A glycine, with no side chain to cover the backbone, sat in the helix at the centre of this site, beside a stretch of strand. The target was a DUF4440 domain-containing protein from Actinomycetes, and the binder was a 70-residue minibinder.

Target sequence: MTTNLESDQAAVSAVPGQIVAAWAEQDGDAFARTFTPDGTMILPGVYRKGQDEIRTYMTAAFAGTLAHTRVTGAPIDLRFLTPDCALVITKGGVLAPGETEVPAERAIRATWVVVRRDDGWRLAAYQNSPVTEP

Starting binder sequence: SEEDEKKDRQLLELIKWALSFIIMLLKKIKEEKDPEELEELKEQLKVAIYEFRKYVRKYLRRRAERARRQ

Here is the predicted structure of the unmutated complex.
């Protein structure tokens, strides 16, 4: 492994933090800009492809069902599939107003596919799944 | 300003994630028995700590600059 991969590791690991920061600001534009132009987001009941769809969906959600929420998480794995493509695995979830920890019944694991682009590492795909059975 | 406060909050969030990543690496180092993998994890840890310190210095520099303007 080279020093380039170690530097890339830090950049890749920062991508989930950018999403958490955008969510904390209820900022659909910042949220969408973390994705590649053709990136995909899969949430329960939701599939959106491309920054425009993601921005529109999240902006509406922050004005409604996700208002005043935050998202939290921590990395549990990070692997490079190629020098330009990495997987980050996280555990976390959505914090309702006033919550400091995600209740076990709402905890999720997520896979983040992060790819190298000319302007840095970007989120190509996000998908999550419940930690516990419903 | 509102924009400055937003950038500071974003930096704080990146600092929290950088710390979480360091913690993950420390756990892997504790459990790893293969000497080659252990050395790779230690190198990864050095980079992660450098990036964490970089974000912290940036945050502190921004706060110092704002204090001088006010």
């Amino acid at each position: 492994m080279t020093t380039n991969l170690e530097s890339d590791q830090a950049a890749v690991s920062a991508v989930p933090g950018q999403i958490v920061a955008a969510w904390a600001e209820q900022d659909g534009d910042a949220f969408a800009r973390t994705f590649t132009p053709d990136g995909t987001m899969i949430l329960p009941g939701v599939y959106r492809k491309g920054q425009d769809e993601i921005r529109t969906y999240m902006t509406a959600a922050f004005a409604g069902t996700l208002a005043h929420t935050r998202v939290t998480g921590a990395p549990i794995d990070l692997r490079f599939l190629t020098p330009d493509c990495a997987l980050v695995i996280t555990k976390g979830g959505v914090l309702a107003p006033g919550e400091t920890e995600v209740p076990a019944e709402r905890a999720i694991r997520a896979t983040w596919v992060v790819v190298r682009r000319d302007d840095g590492w970007r989120l190509a795909a996000y998908q999550n799944s419940p930690v516990t059975e419903p | 300003s509102e924009e400055d406060e937003k950038k500071d909050r974003q930096l704080l969030e990146l600092i929290k994630w950088a710390l979480s990543f360091i913690i993950m690496l420390l756990k892997k180092i504790k459990e790893e028995k293969d000497p080659e993998e252990l050395e790779e994890l230690k190198e990864q840890l050095k980079v992660a700590i450098y990036e964490f310190r970089k974000y912290v210095r940036k945050y502190l520099r921004r706060r110092a600059e704002r204090a001088r303007r006010q």

All structures and outcomes described here were computed, and none was measured in an experiment.

The binder's first helix lay across the target's helix and strand, with its Trp17 over that glycine, Gly17. Its second helix touched the target near Glu6, Gln9 and Ala10. Each variant was made by replacing binder residues in the current lead, initially the starting design, and was compared with that lead.

## Variant 1

Arg9Lys + Trp17Phe + Glu40Met gave a predicted loss and was set aside. The variant had no reliable modelled position on the target. In the lead, binder Arg9 formed a salt bridge with target Glu25, Trp17 rested against target Pro16, Gly17, Gly73, Ala74, Pro75 and Thr90, and binder Glu40 had no consistent partner. Shrinking the tryptophan's broad ring was a plausible cause, but the three replacements could not be separated.

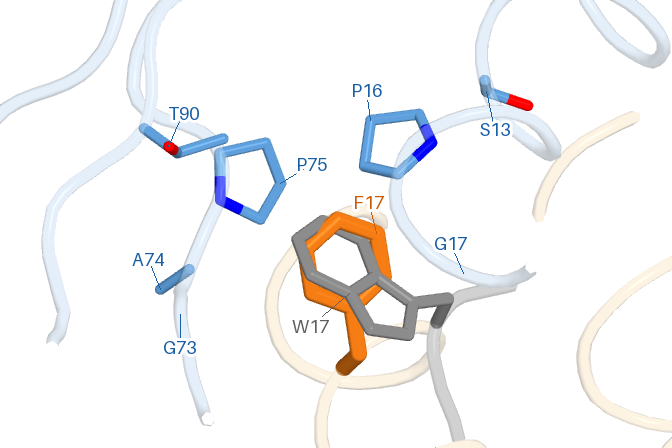
Trp17Phe is shown near target Pro16, Gly17 and Pro75, with the old side chain gray, the new one orange and target residues blue. Throughout, dashed lines are the polar contacts of just the one model drawn; the description keeps to bonds found in a majority of the models.

## Variant 2

Gln10Met + Glu43Arg came out ahead in the prediction and became the current lead. Binder Gln10 had touched target Ala21, whereas methionine also reached Ala22 and Glu25. Binder Glu43, in the second helix, had lacked a steady contact, and arginine just grazed target Glu6. Elsewhere, binder Glu13 gained a salt bridge with target Arg70, although binder Lys16 also came close to that positive charge.

A flexible nonpolar chain suits an alanine surface, and a positive charge suits a nearby glutamate, so either replacement might have helped.

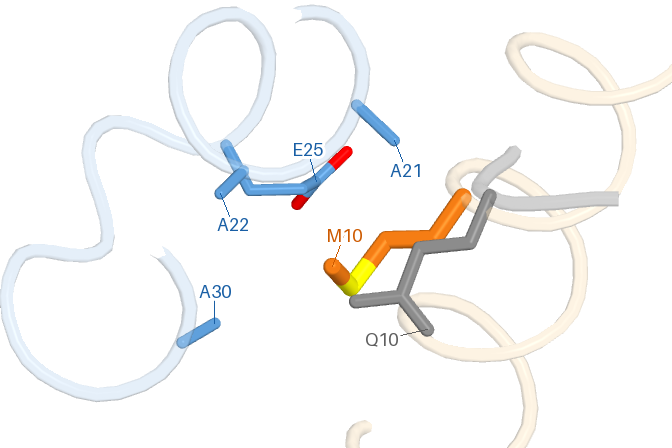
Gln10Met is shown with target Ala21, Ala22, Glu25 and Ala30.

## Variant 3

Phe21Tyr was a better predicted binder and was carried forward. Both rings, projecting from the first helix, lay against target Ser13, Pro75 and Leu78. Tyrosine adds a hydroxyl, which might suit a partly exposed position, but no new hydrogen bond appeared, and the contacts did not explain the improvement.

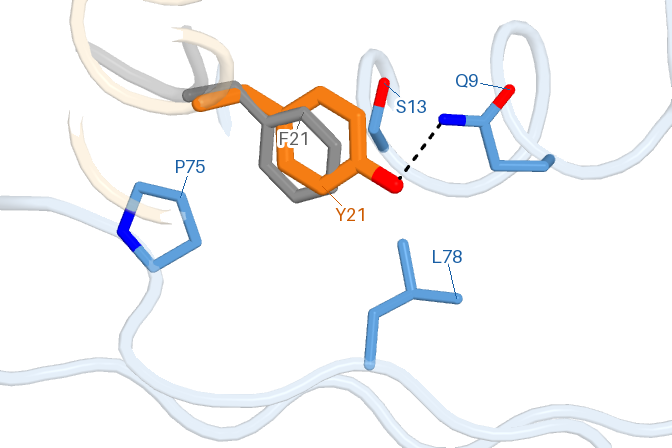
Phe21Tyr is shown with target Gln9, Ser13, Pro75 and Leu78.

## Variant 4

Arg9Tyr left predicted binding about the same, so the lead kept its arginine. The salt bridge from this position to target Glu25 disappeared, and the binder shifted. Tyrosine settled against target Val20 and Arg70 and hydrogen-bonded to the backbone of Val71. Binder Lys6 switched its salt bridge from target Asp27 to Glu25, while binder Glu5 paired with target Arg70. The new interactions apparently offset those given up.

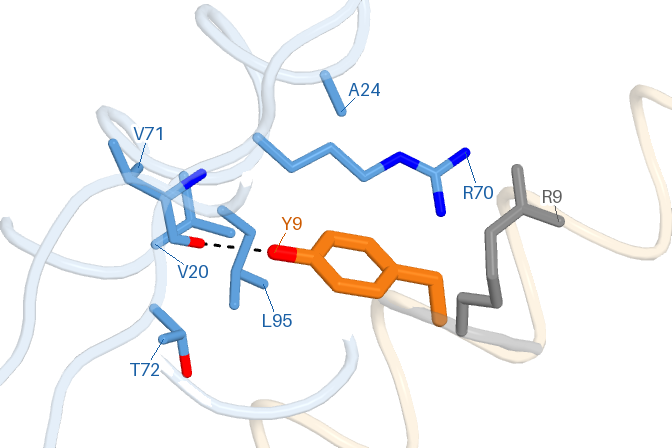
Arg9Tyr is shown with target Val20, Arg70 and Val71, the old binder laid onto the new pose.

## Variant 5

Lys6His + Tyr50Met produced a large predicted loss and was dropped. No dependable bound arrangement emerged. Binder Lys6, early in the first helix, had leaned on target Glu25 and formed a salt bridge with Asp27. Histidine is shorter and mostly uncharged, so it probably served this acidic patch poorly. Binder Tyr50 had no regular target contact, though replacing it could have affected the binder's own fold.

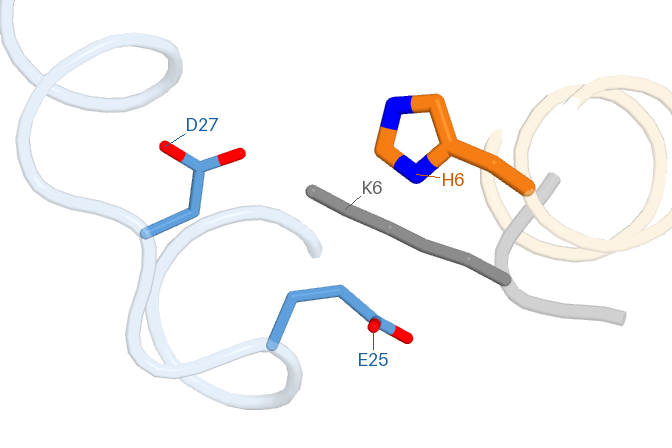
Lys6His is shown with target Glu25 and Asp27.

## Variant 6

Lys6Ser alone was expected to reduce affinity greatly and was not kept. Again the binder could not be placed with confidence. Serine has neither the length to lie along target Glu25 nor the charge to pair with Asp27. This single replacement isolated the importance of the lysine, and suggested that its removal could have accounted for the previous result too.

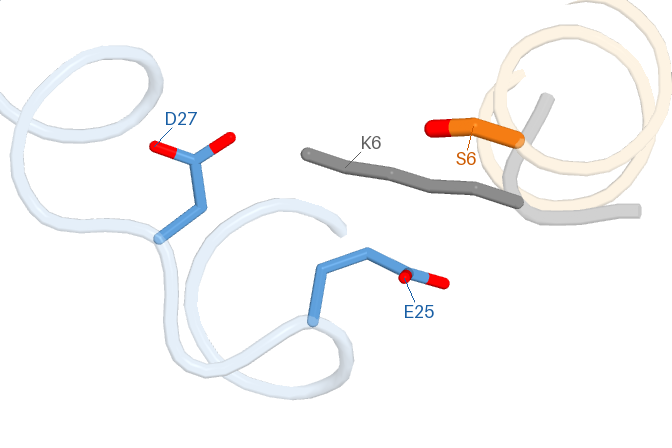
Lys6Ser is shown with target Glu25 and Asp27.

## Variant 7

Trp17Phe + Ser20Ala came out far behind in the prediction, and the lead stood. The variant's placement was uncertain. In the lead, binder Trp17 spanned the target's helix and strand and hydrogen-bonded to the backbone of target Ser13, while binder Ser20 touched target Ala74. Phenylalanine covers less surface and lacks the ring NH that donates such a bond. That made it the likelier cause, although the alanine was not tested separately.

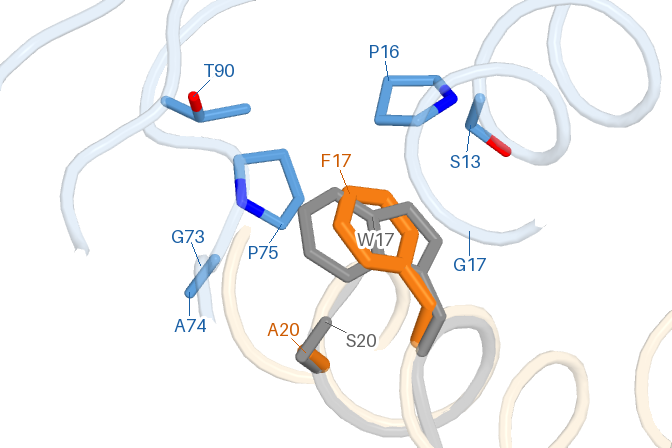
Trp17Phe + Ser20Ala is shown with target residues including Ser13, Gly17, Ala74 and Pro75.

## Variant 8

Met24Phe was predicted to strengthen binding and became the current lead. Like the methionine, the phenylalanine lay on the target strand at Pro75, Ile76 and Asp77. A rigid, flat ring may have covered this surface more snugly than a flexible chain. The gain came even though binder Lys28 lost its salt bridge with target Asp77, which suggested that this pair was dispensable.

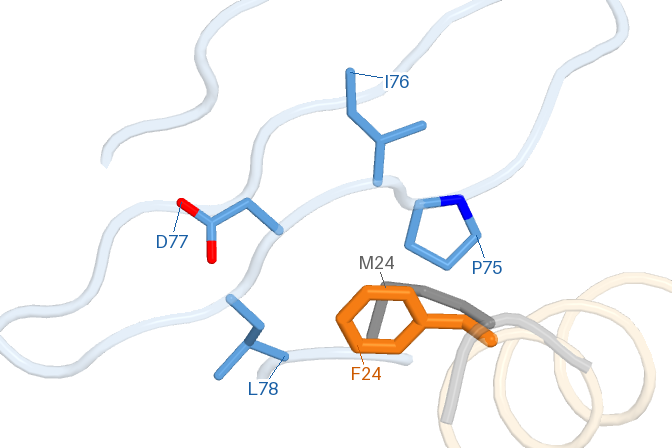
Met24Phe is shown with target Pro75, Ile76, Asp77 and Leu78.

## Variant 9

Asp4Glu + Leu14Glu + Ser20Glu yielded a predicted gain, and all three were carried forward. Binder position 4 had no stable target contact before or after. Binder Leu14 had rested on target Gly17 and Gln18, whereas glutamate only brushed them and Ala21. At binder position 20, a faint touch on the strand became firmer packing against target Ala74. Meanwhile, binder Tyr21 lost contact with target Pro75 and Leu78.

These contacts offered no clear explanation. Glutamate favors helices more than aspartate or serine does, which may have helped, but no single replacement could be credited.

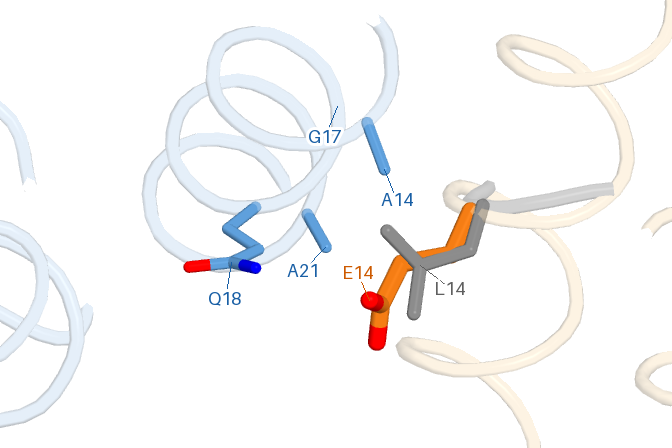
Leu14Glu is shown with target Ala14, Gly17, Gln18 and Ala21.

## Variant 10

Arg43Gln made no appreciable difference in the prediction, and arginine was retained. By now, binder Arg43 both packed against target Glu6 and formed a salt bridge with it. Glutamine kept only the packing, but binder Glu40 also ceased to sit near the like charge of target Glu6. Lost attraction and relieved repulsion may have cancelled, or this salt bridge may have contributed little.

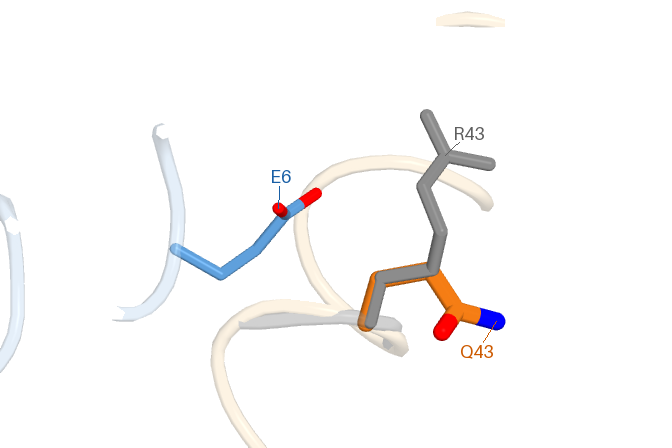
Arg43Gln is shown with target Glu6.

## Variant 11

Arg9Trp + Glu20Arg + Tyr21Phe was a much poorer predicted binder and was discarded. The binder shifted, with its Trp9 lying against target Val20 and Arg70 instead of pairing with Glu25. Binder Arg20 touched target Pro75 as well as Ala74, and binder Phe21 traded target Ser13 for Gln9, Pro75 and Leu78. Binder Lys6 left target Asp27 for Glu25.

A similar shift had been tolerated with Arg9Tyr, so movement alone did not explain the loss. Undoing the earlier favorable tyrosine at position 21 may have contributed.

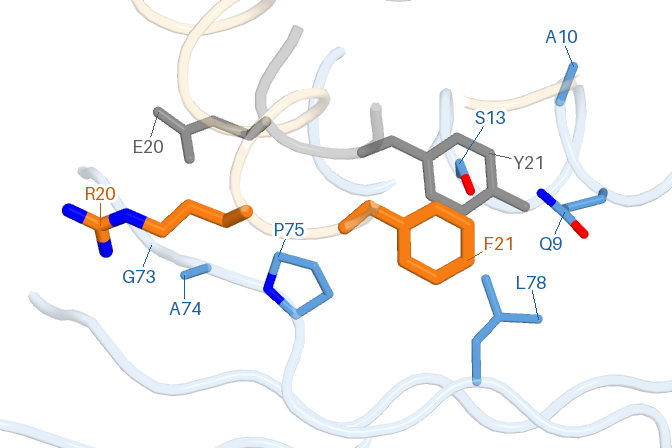
Tyr21Phe + Glu20Arg is shown with target residues including Gln9, Ser13, Ala74, Pro75 and Leu78.

## Variant 12

Phe24Gln was predicted to weaken binding sharply, so phenylalanine stayed. The ring had covered target Pro75, Ile76 and Asp77, while glutamine touched only Ala74. New contacts from binder Tyr21 to target Pro75 and from binder Glu51 to target Ala10 did not compensate. Together with the methionine result, this suggested that the strand favored a large nonpolar partner.

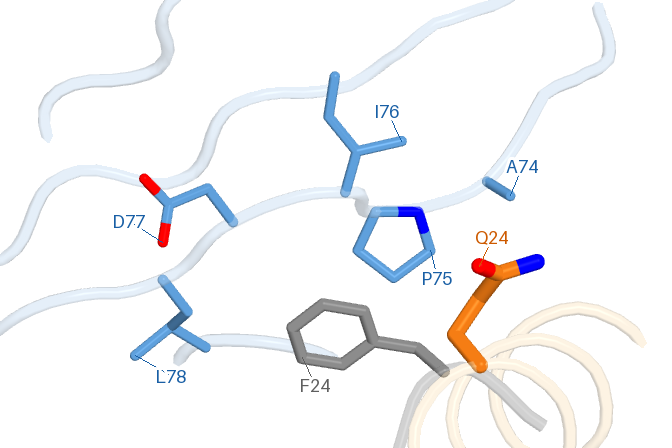
Phe24Gln is shown with the target strand from Ala74 to Leu78.

## Variant 13

Glu20Met came out level in the prediction and was not adopted. Both side chains packed against target Ala74, and binder Tyr21 regained its contact with target Leu78. Since a neutral chain served as well as an acidic one, the negative charge at binder position 20 seemed unnecessary.

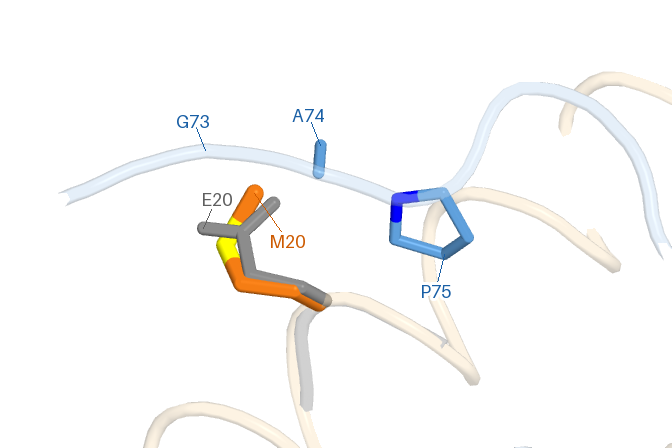
Glu20Met is shown with target Gly73, Ala74 and Pro75.

## Variant 14

Lys6Met + Arg9Gln + Glu14Ile was expected to reduce affinity substantially, leaving the lead unchanged. No trustworthy pose was obtained. The first two replacements removed the positive charges that had paired with target Asp27 and Glu25, while the third altered a residue that only skimmed the target's helix. The outcome fitted a need for charge at binder position 6, but the accompanying changes prevented a clean test.

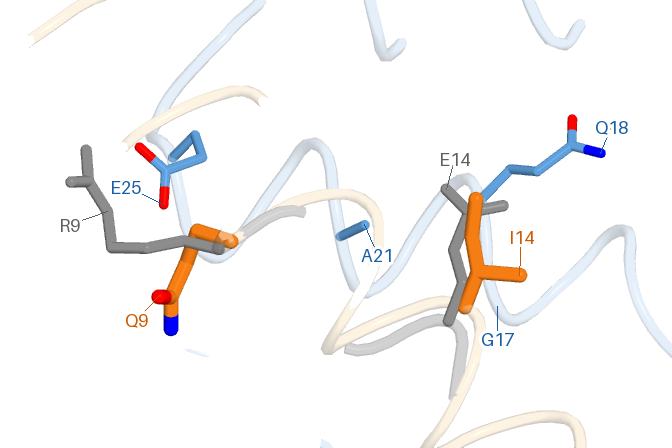
Glu14Ile + Arg9Gln is shown with target Gly17, Gln18, Ala21 and Glu25, the variant laid onto the earlier design's pose.

## Variant 15

Trp17Leu brought a large predicted loss and was rejected. The variant had no convincing position on the target. Leucine is hydrophobic, but it could hardly match the tryptophan's reach from target Pro16, Gly17 and Val20 across to Gly73, Ala74, Pro75 and Thr90. Nor could its side chain hydrogen-bond to the backbone of target Ser13. The glycines leave room that a broad ring probably fills best, consistent with both variants carrying Trp17Phe.

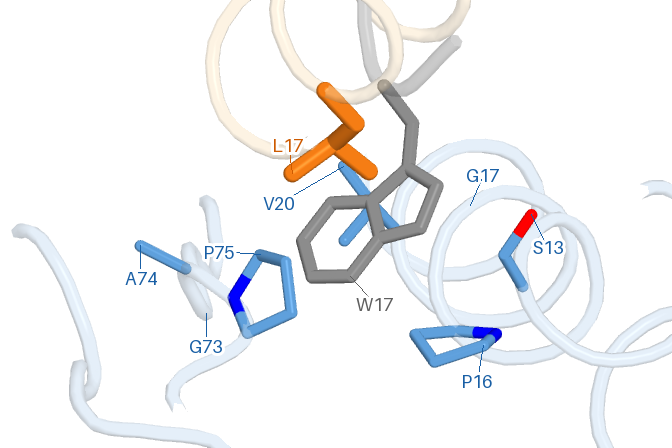
Trp17Leu is shown with target residues including Ser13, Pro16, Gly17, Val20 and Pro75.

## Variant 16

Glu13Ile + Glu14Ile fell far behind in the prediction and was not retained. Binder Glu13 had packed on target Ala21 and Ala24 and formed a salt bridge with Arg70. Isoleucine touched target Val20 and Ala21 but could not keep that bridge, and binder position 14 remained in only marginal contact. Binder Lys16 no longer sat near target Arg70, yet this relief was evidently insufficient. The lost charge pair may have mattered, as may placing two adjacent beta-branched residues in a helix.

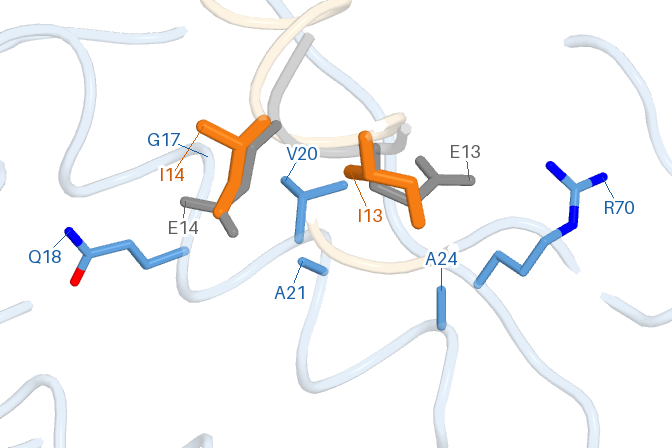
Glu13Ile + Glu14Ile is shown with target residues including Val20, Ala21, Ala24 and Arg70.

## The resulting design

The best design overall was variant 9, carrying Asp4Glu + Gln10Met + Leu14Glu + Ser20Glu + Phe21Tyr + Met24Phe + Glu43Arg. It was a far better predicted binder than the starting design, and its interface was modelled with confidence.

Final binder sequence: SEEEEKKDRMLLEEIKWALEYIIFLLKKIKEEKDPEELEELKRQLKVAIYEFRKYVRKYLRRRAERARRQ

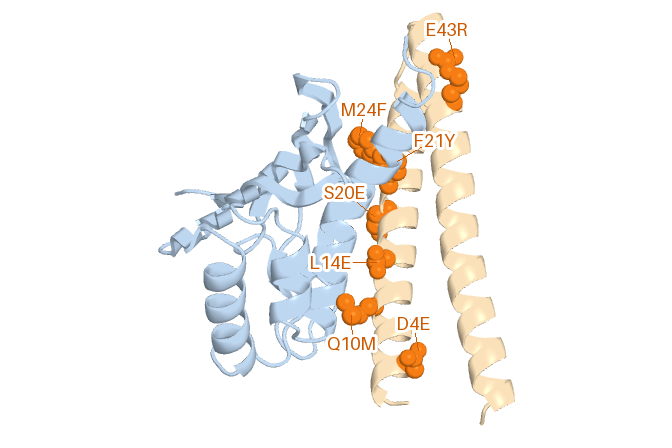
The final complex is shown with the target pale blue, the binder pale orange and side chains that differ from the start as orange spheres.

## What the target wants

The predictions favored an aromatic centre flanked by complementary charges, mostly on the binder's first helix. The clearest preferences were for binder Trp17 over the target's glycine-containing hollow, binder Lys6 beside target Glu25 and Asp27, and a large nonpolar residue, best phenylalanine, at binder position 24 against target Pro75 to Asp77. Tyrosine was preferred to phenylalanine at binder position 21.

Binder Met10 on the target's alanines and binder Glu13 opposite target Arg70 also looked useful, although neither was tested alone. There was more freedom at binder positions 9, 20 and 43, which accepted tyrosine, methionine and glutamine respectively.

The predictions argued against shrinking Trp17, removing the positive charge at position 6, making position 24 polar, or placing isoleucines at positions 13 and 14 together.